Q: The target is a bacterial DUF3145 domain-containing protein.

Target sequence: MATCGVLYIHSATPAVVPHVEWATAGVIGMSVHFDWQGQPAAPGHLRAEVAWSGPAGTAGRLASTLRGWPIRFEVTEDPSPGADGERYAFTPSLGLYHALTSANGDLVVPENRLRMLLATGGDISAALDLLLGGPWDAELEAFRHAGEGAPVRWLHRVG

Starting binder: DVEEYYNIIKKFFSDQGAEVSLTEDGDTATILVRLPRENFSRRAWLNRRFRGSPYFYILFRLRR

All structures and binding outcomes here are computed, not measured. In round one, what does F12T/F50H/F60W/R63N do to the binder?

A: It comes out behind in the prediction, with no reliable placement on the target. In the starting binder, F12 lies against target I124, S125 and L128, F50 against A103 through G105, and F60 against V109 and L114, while R63's backbone hydrogen-bonds to target E111. Disturbed hydrophobic packing may be the cost, but no single mutation can be blamed.

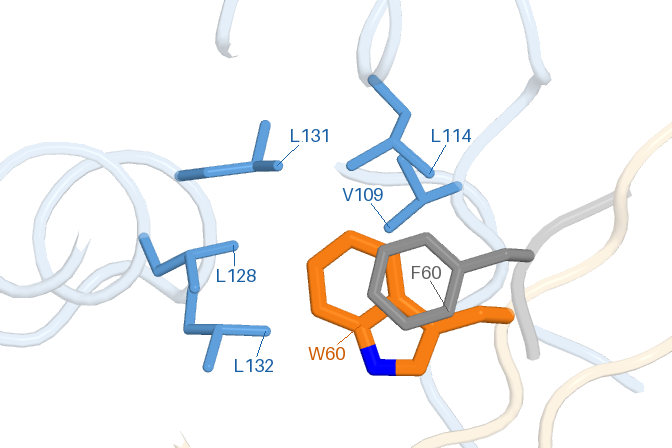
F60W near target V109 and L114, with the old side chain gray, the new one orange and target residues blue. Dashes in these pictures mark polar contacts in a single prediction; only those that persist from model to model count as bonds in the text.

Q: What about W45Y/F50N?

A: The pair is expected to help and is kept. In the binder's second helix, W45 only grazes target E74 and R144, whereas the smaller tyrosine rests against R144. Loop position 50 loses most of its packing, but the binder shifts and its N47 gains a hydrogen bond to target D106.

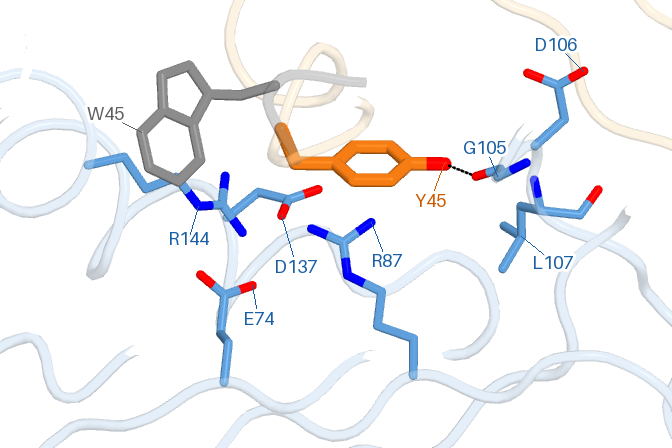
W45Y with target E74, R87 and R144.

Q: And L46Q/L59A on top of that?

A: It is expected to reduce affinity and is dropped. Binder L46 nestles against target Y8 and E74, while the polar glutamine finds no lasting partner. In the third strand, A59 keeps the backbone hydrogen bonds to target L107 and V109 but no longer reaches D106. The binder also shifts, breaking its R43 salt bridge to target D129.

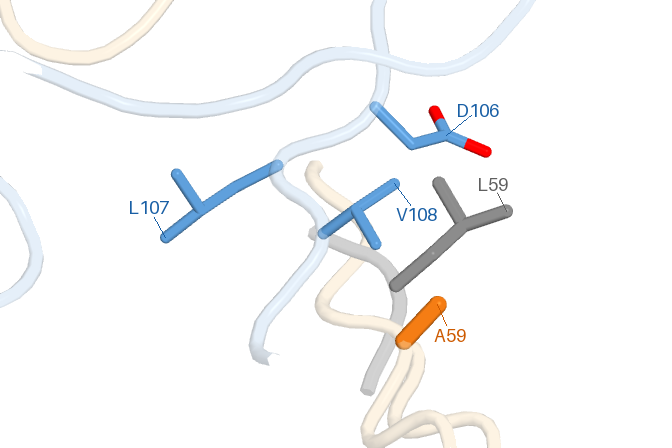
L59A beside target D106, L107 and V108.

Q: How does N47L/L62Y fare?

A: It falls far behind in the prediction, and its binding position is uncertain. Leucine cannot reproduce the side-chain hydrogen bonds from binder N47 to target D106 and the N104 backbone. Tyrosine also adds bulk where binder L62 meets target E111, so either could be responsible.

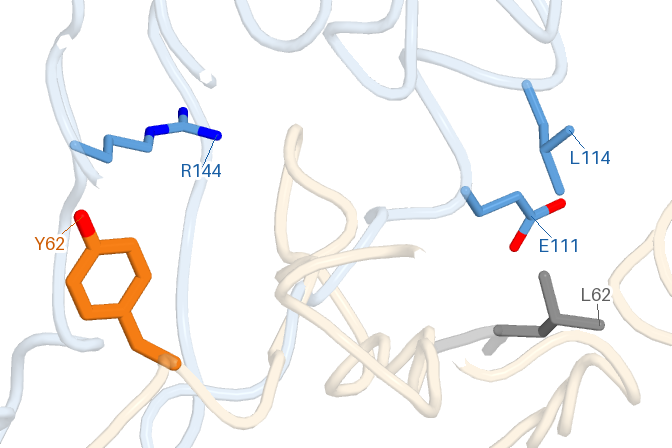
L62Y overlaid on the earlier pose, near target E111 and L114.

Q: What does N50R do alone?

A: It is expected to enhance affinity and joins the best design so far. The asparagine only brushes target N104 and D106. Arginine, longer and positively charged, forms a salt bridge with D106, which probably explains the gain.

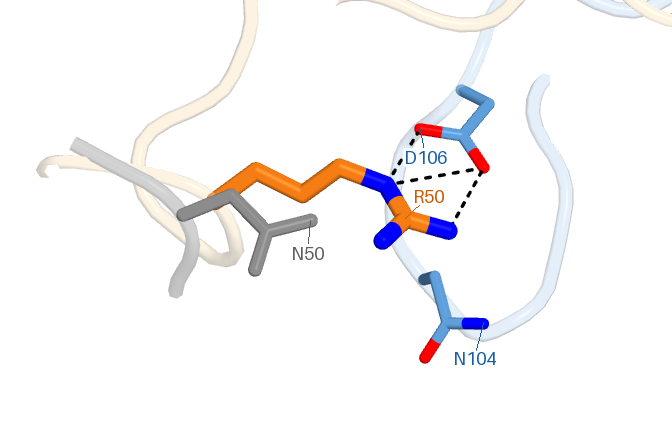
N50R beside target N104 and D106.

Q: And R50G at the same position?

A: That is expected to hurt, so R50 stays. Glycine gives up the salt bridge to target D106, and binder N47 loses its bonds to the target backbone. Binder R49 pairs with D106 instead, but apparently cannot compensate.

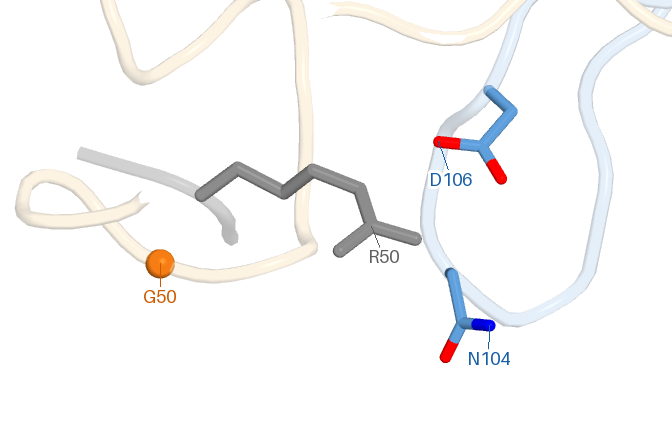
R50G with target N104 and D106.

Q: What happens with Y57R?

A: The design is expected to be a much weaker binder. This strand position still lies against target D106, and even adds a salt bridge to it and a backbone bond to target L107. Binder N47 loses its bond to target N104, but the contacts do not explain so large a drop.

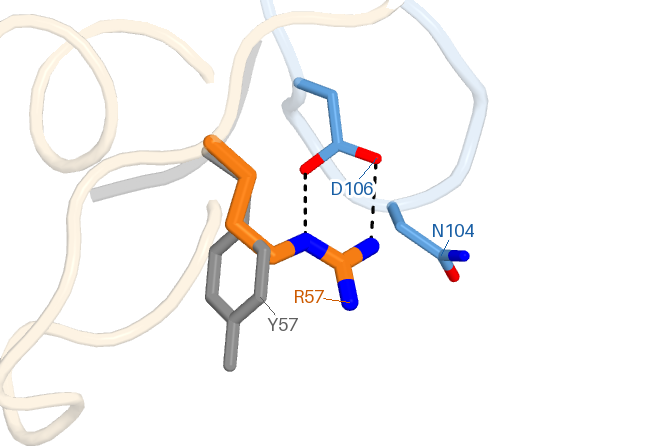
Y57R near target N104 and D106.

Q: How about R42L?

A: It comes out far behind in the prediction, without a dependable pose. Binder R42, in the second helix, merely skims target D137, A138 and E141, so lost contacts explain little. A greasy side chain may be unwelcome beside this acidic patch.

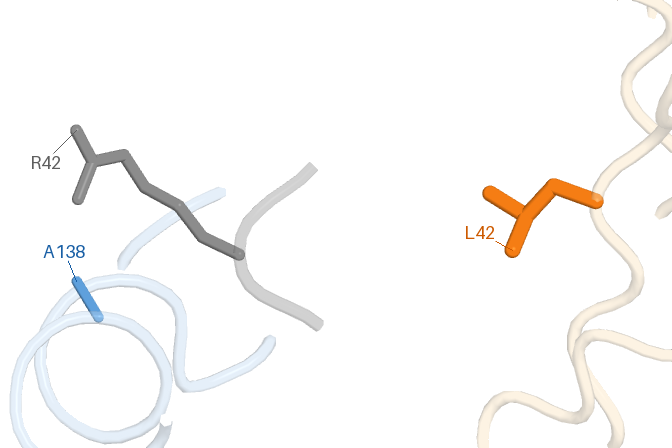
R42L overlaid on the earlier pose, beside target A138.

Q: What comes of R43Q/Y57E?

A: It is expected to hurt badly. Binder R43 has a salt bridge to target D137 and a hydrogen bond to the L132 backbone, while glutamine here only grazes target R87. Binder E57 puts a negative charge beside target D106, a likely repulsion, though this round cannot separate the two effects.

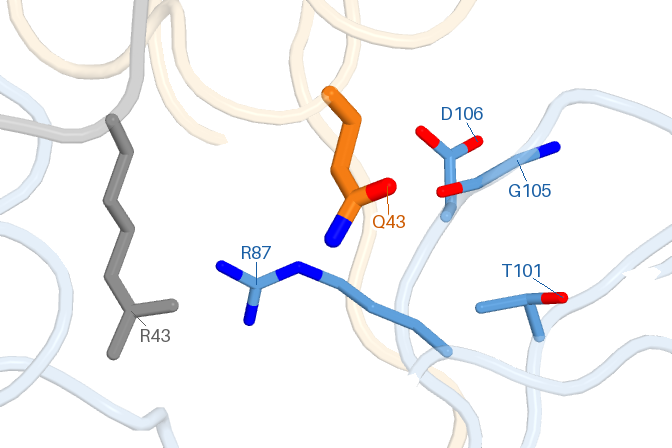
R43Q near target R87 and D106, with the old binder overlaid on the new pose.

Q: And R43T/Y45E/R49V/L62F?

A: A large loss of affinity is expected. Binder T43 scarcely reaches target L132 and D137, and E45 loses the tyrosine's packing against target Y8 and R144. Binder V49 and F62 add contacts with target G105 and L114 respectively, but the pose shifts and binder N47 loses its bonds to the target backbone. The added packing seems too little to offset these losses.

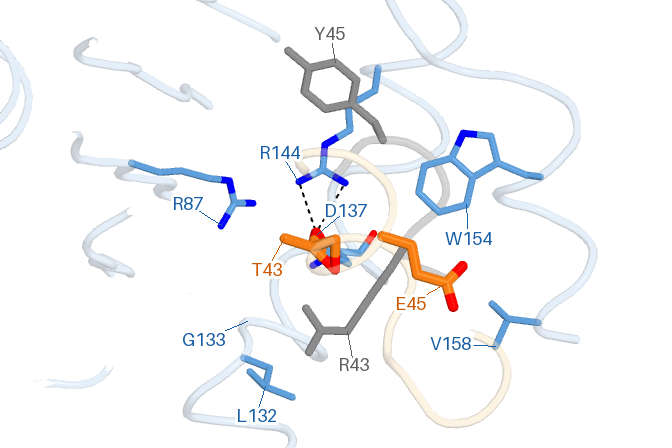
R43T/Y45E with target L132, D137 and R144.

Q: What does R42G/R43Q/R49K/G52N do?

A: It comes out ahead in the prediction, and all four are carried forward. This time binder Q43 hydrogen-bonds to target R87, Y97 and the L132 backbone. Binder K49 adds a bond to the backbone of target A103, and Y45 gains contact with target H145. Binder G42 makes only glancing contact, and position 52 still has no steady partner. Glutamine's usefulness at 43 seems to depend on its surroundings, perhaps including the neighboring glycine.

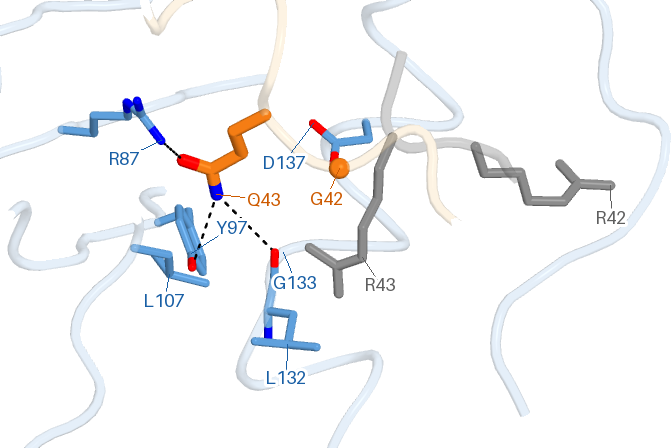
R42G/R43Q near target R87, Y97 and L132, with the old binder overlaid on the new pose.

Q: How does I58V/L62I compare?

A: It is expected to be a weaker binder. Strand position 58 still meets target L107 and L132, and 62 still meets target E111. The unchanged partners leave the result unexplained, though the new shapes may fit less snugly.

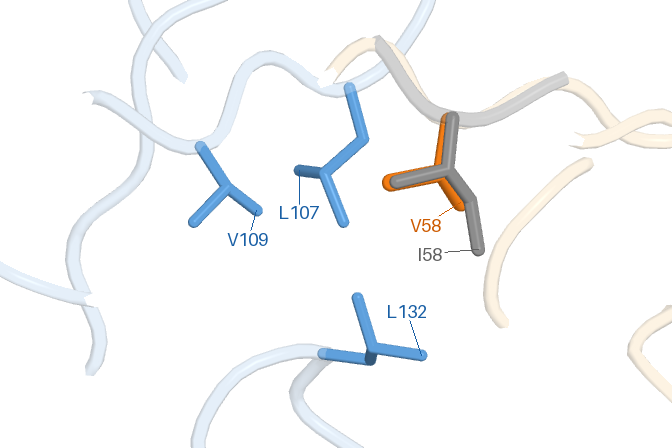
I58V among target L107, V109 and L132.

Q: What about F40W/S41G/L59K/L62N?

A: The prediction puts it far behind, with no trustworthy placement. In the best design so far, F40 touches target L132, S41 has no stable partner, and L59 and L62 lie against target D106 and E111. Making both leucines polar could undermine the strand's packing, while tryptophan may crowd the loop and glycine loosen the helix.

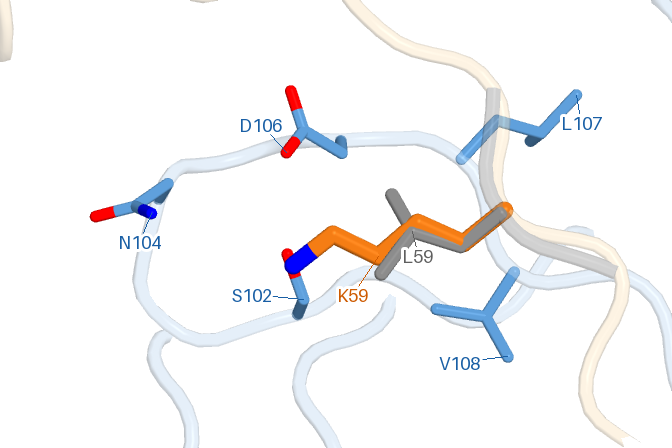
L59K near target D106, L107 and V108.

Q: And R51M/L59Q?

A: Affinity is expected to drop sharply, and the pose is again uncertain. Binder R51 has only marginal contact with target Y8, whereas L59 pairs with the target strand at L107 and V109. Every replacement of L59 has appeared in a losing design, which suggests leucine suits the site, although none comes alone.

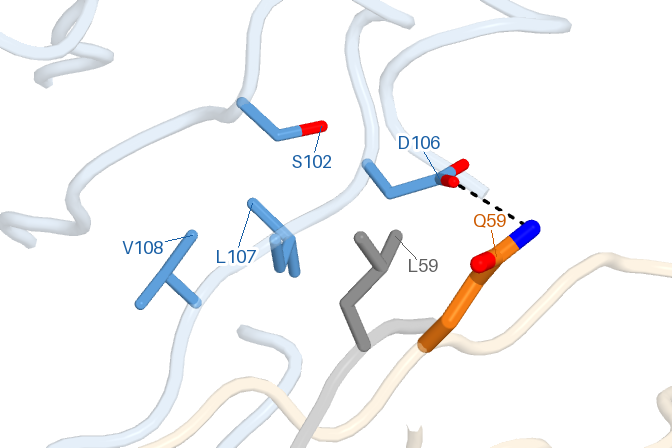
L59Q beside target S102, D106 and V108.

Q: What happens with F12Y/Y45R/R50K/I58E?

A: It is expected to bind far more weakly, and no clear pose emerges. Binder I58 sits against target L107 and L132, a poor setting for a charge, and arginine at 45 could repel target R144. The other mutations alter F12's contact with target S125 and L128 and R50's bridge to target D106, so the cause remains open.

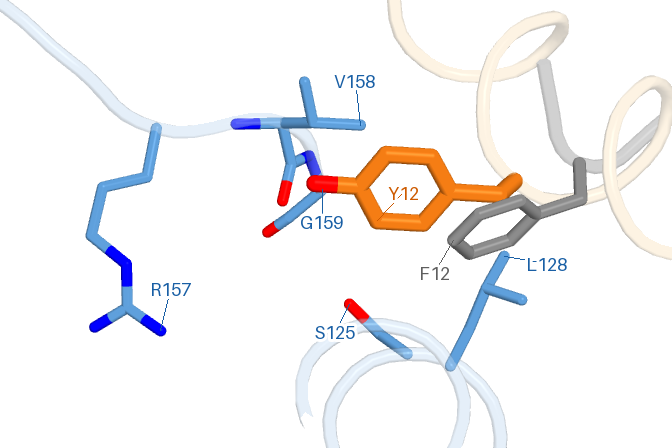
F12Y overlaid on the earlier pose, near target S125 and L128.

Q: How does Y5S/F12W/L46I/L62A do?

A: It lands far behind in the prediction, in a shifted pose. In the first helix, S5 hydrogen-bonds to target E111 but gives up tyrosine's packing against L114 and L118, which binder W12 now reaches. Binder I46 loses leucine's seat among target Y8, E74, T76 and R87, while A62 still touches target E111. Tryptophan's wider reach apparently cannot repay the losses.

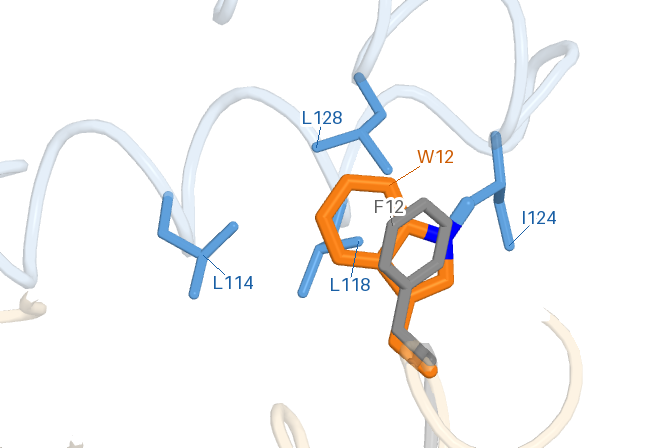
F12W among target L114, L118, I124 and L128, with the old binder overlaid on the new pose.

Q: And S41P/F56N?

A: The pair is expected to enhance affinity and is kept. Unlike serine, binder P41 rests against target D137, and the backbone of binder G42 now hydrogen-bonds to that aspartate. Proline often suits the start of a helix and may steady this one. Binder N56 gives up phenylalanine's contact with target L107, which binder F40 takes over. Neither mutation can be credited alone.

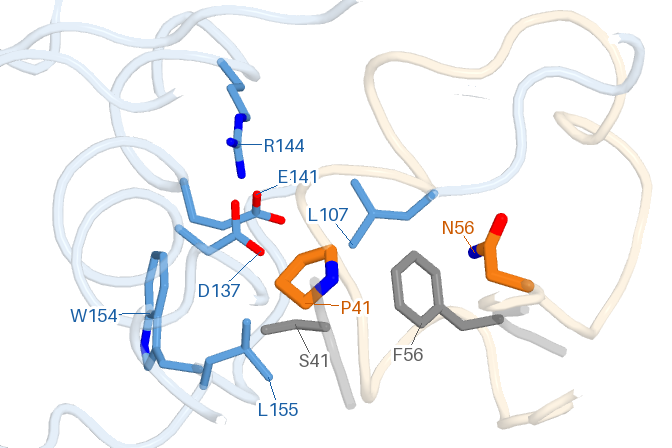
S41P/F56N with target L107, D137 and E141.

Q: Which design is best overall?

A: That last one, carrying S41P/R42G/R43Q/W45Y/R49K/F50R/G52N/F56N. It is expected to be a far stronger binder than the start, with a confidently modelled interface.

Final binder: DVEEYYNIIKKFFSDQGAEVSLTEDGDTATILVRLPRENFPGQAYLNRKRRNSPYNYILFRLRR

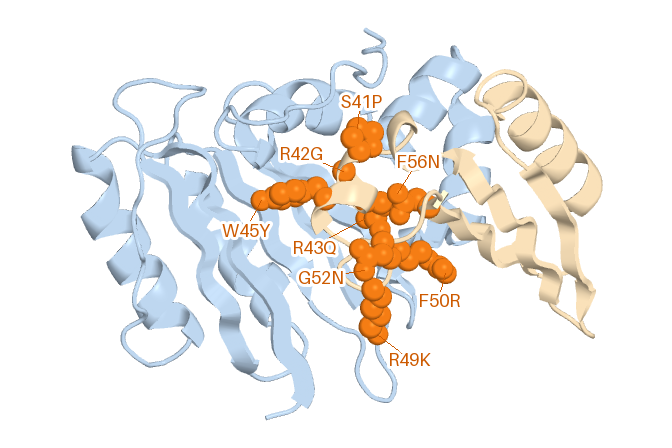
The final complex, with the target pale blue, the binder pale orange and side chains that differ from the start as orange spheres.

Q: What does this target want from a binder?

A: The predictions favor a binder strand whose backbone at L59 and R61 pairs with target L107, V109 and E111. Around it, the binder's hydrophobic Y5, I8, F12, F13, I58 and F60 cover target L114, L118, L128 and L132.

In the binder's second helix, they favor tyrosine at 45 against target R144, leucine at 46 against target Y8 and E74, and a P41, G42, Q43 stretch that hydrogen-bonds to target D137 and R87. These preferences come from combined mutations. The clearest single gain is a positive arginine at loop position 50 facing target D106, close to the hydrogen-bonding N47.

The predictions disfavor leucine at binder position 42 and arginine in place of Y57, despite its extra salt bridge. Less directly, they argue against acids at 45, 57 and 58, and against replacing L46, N47, L59 or L62.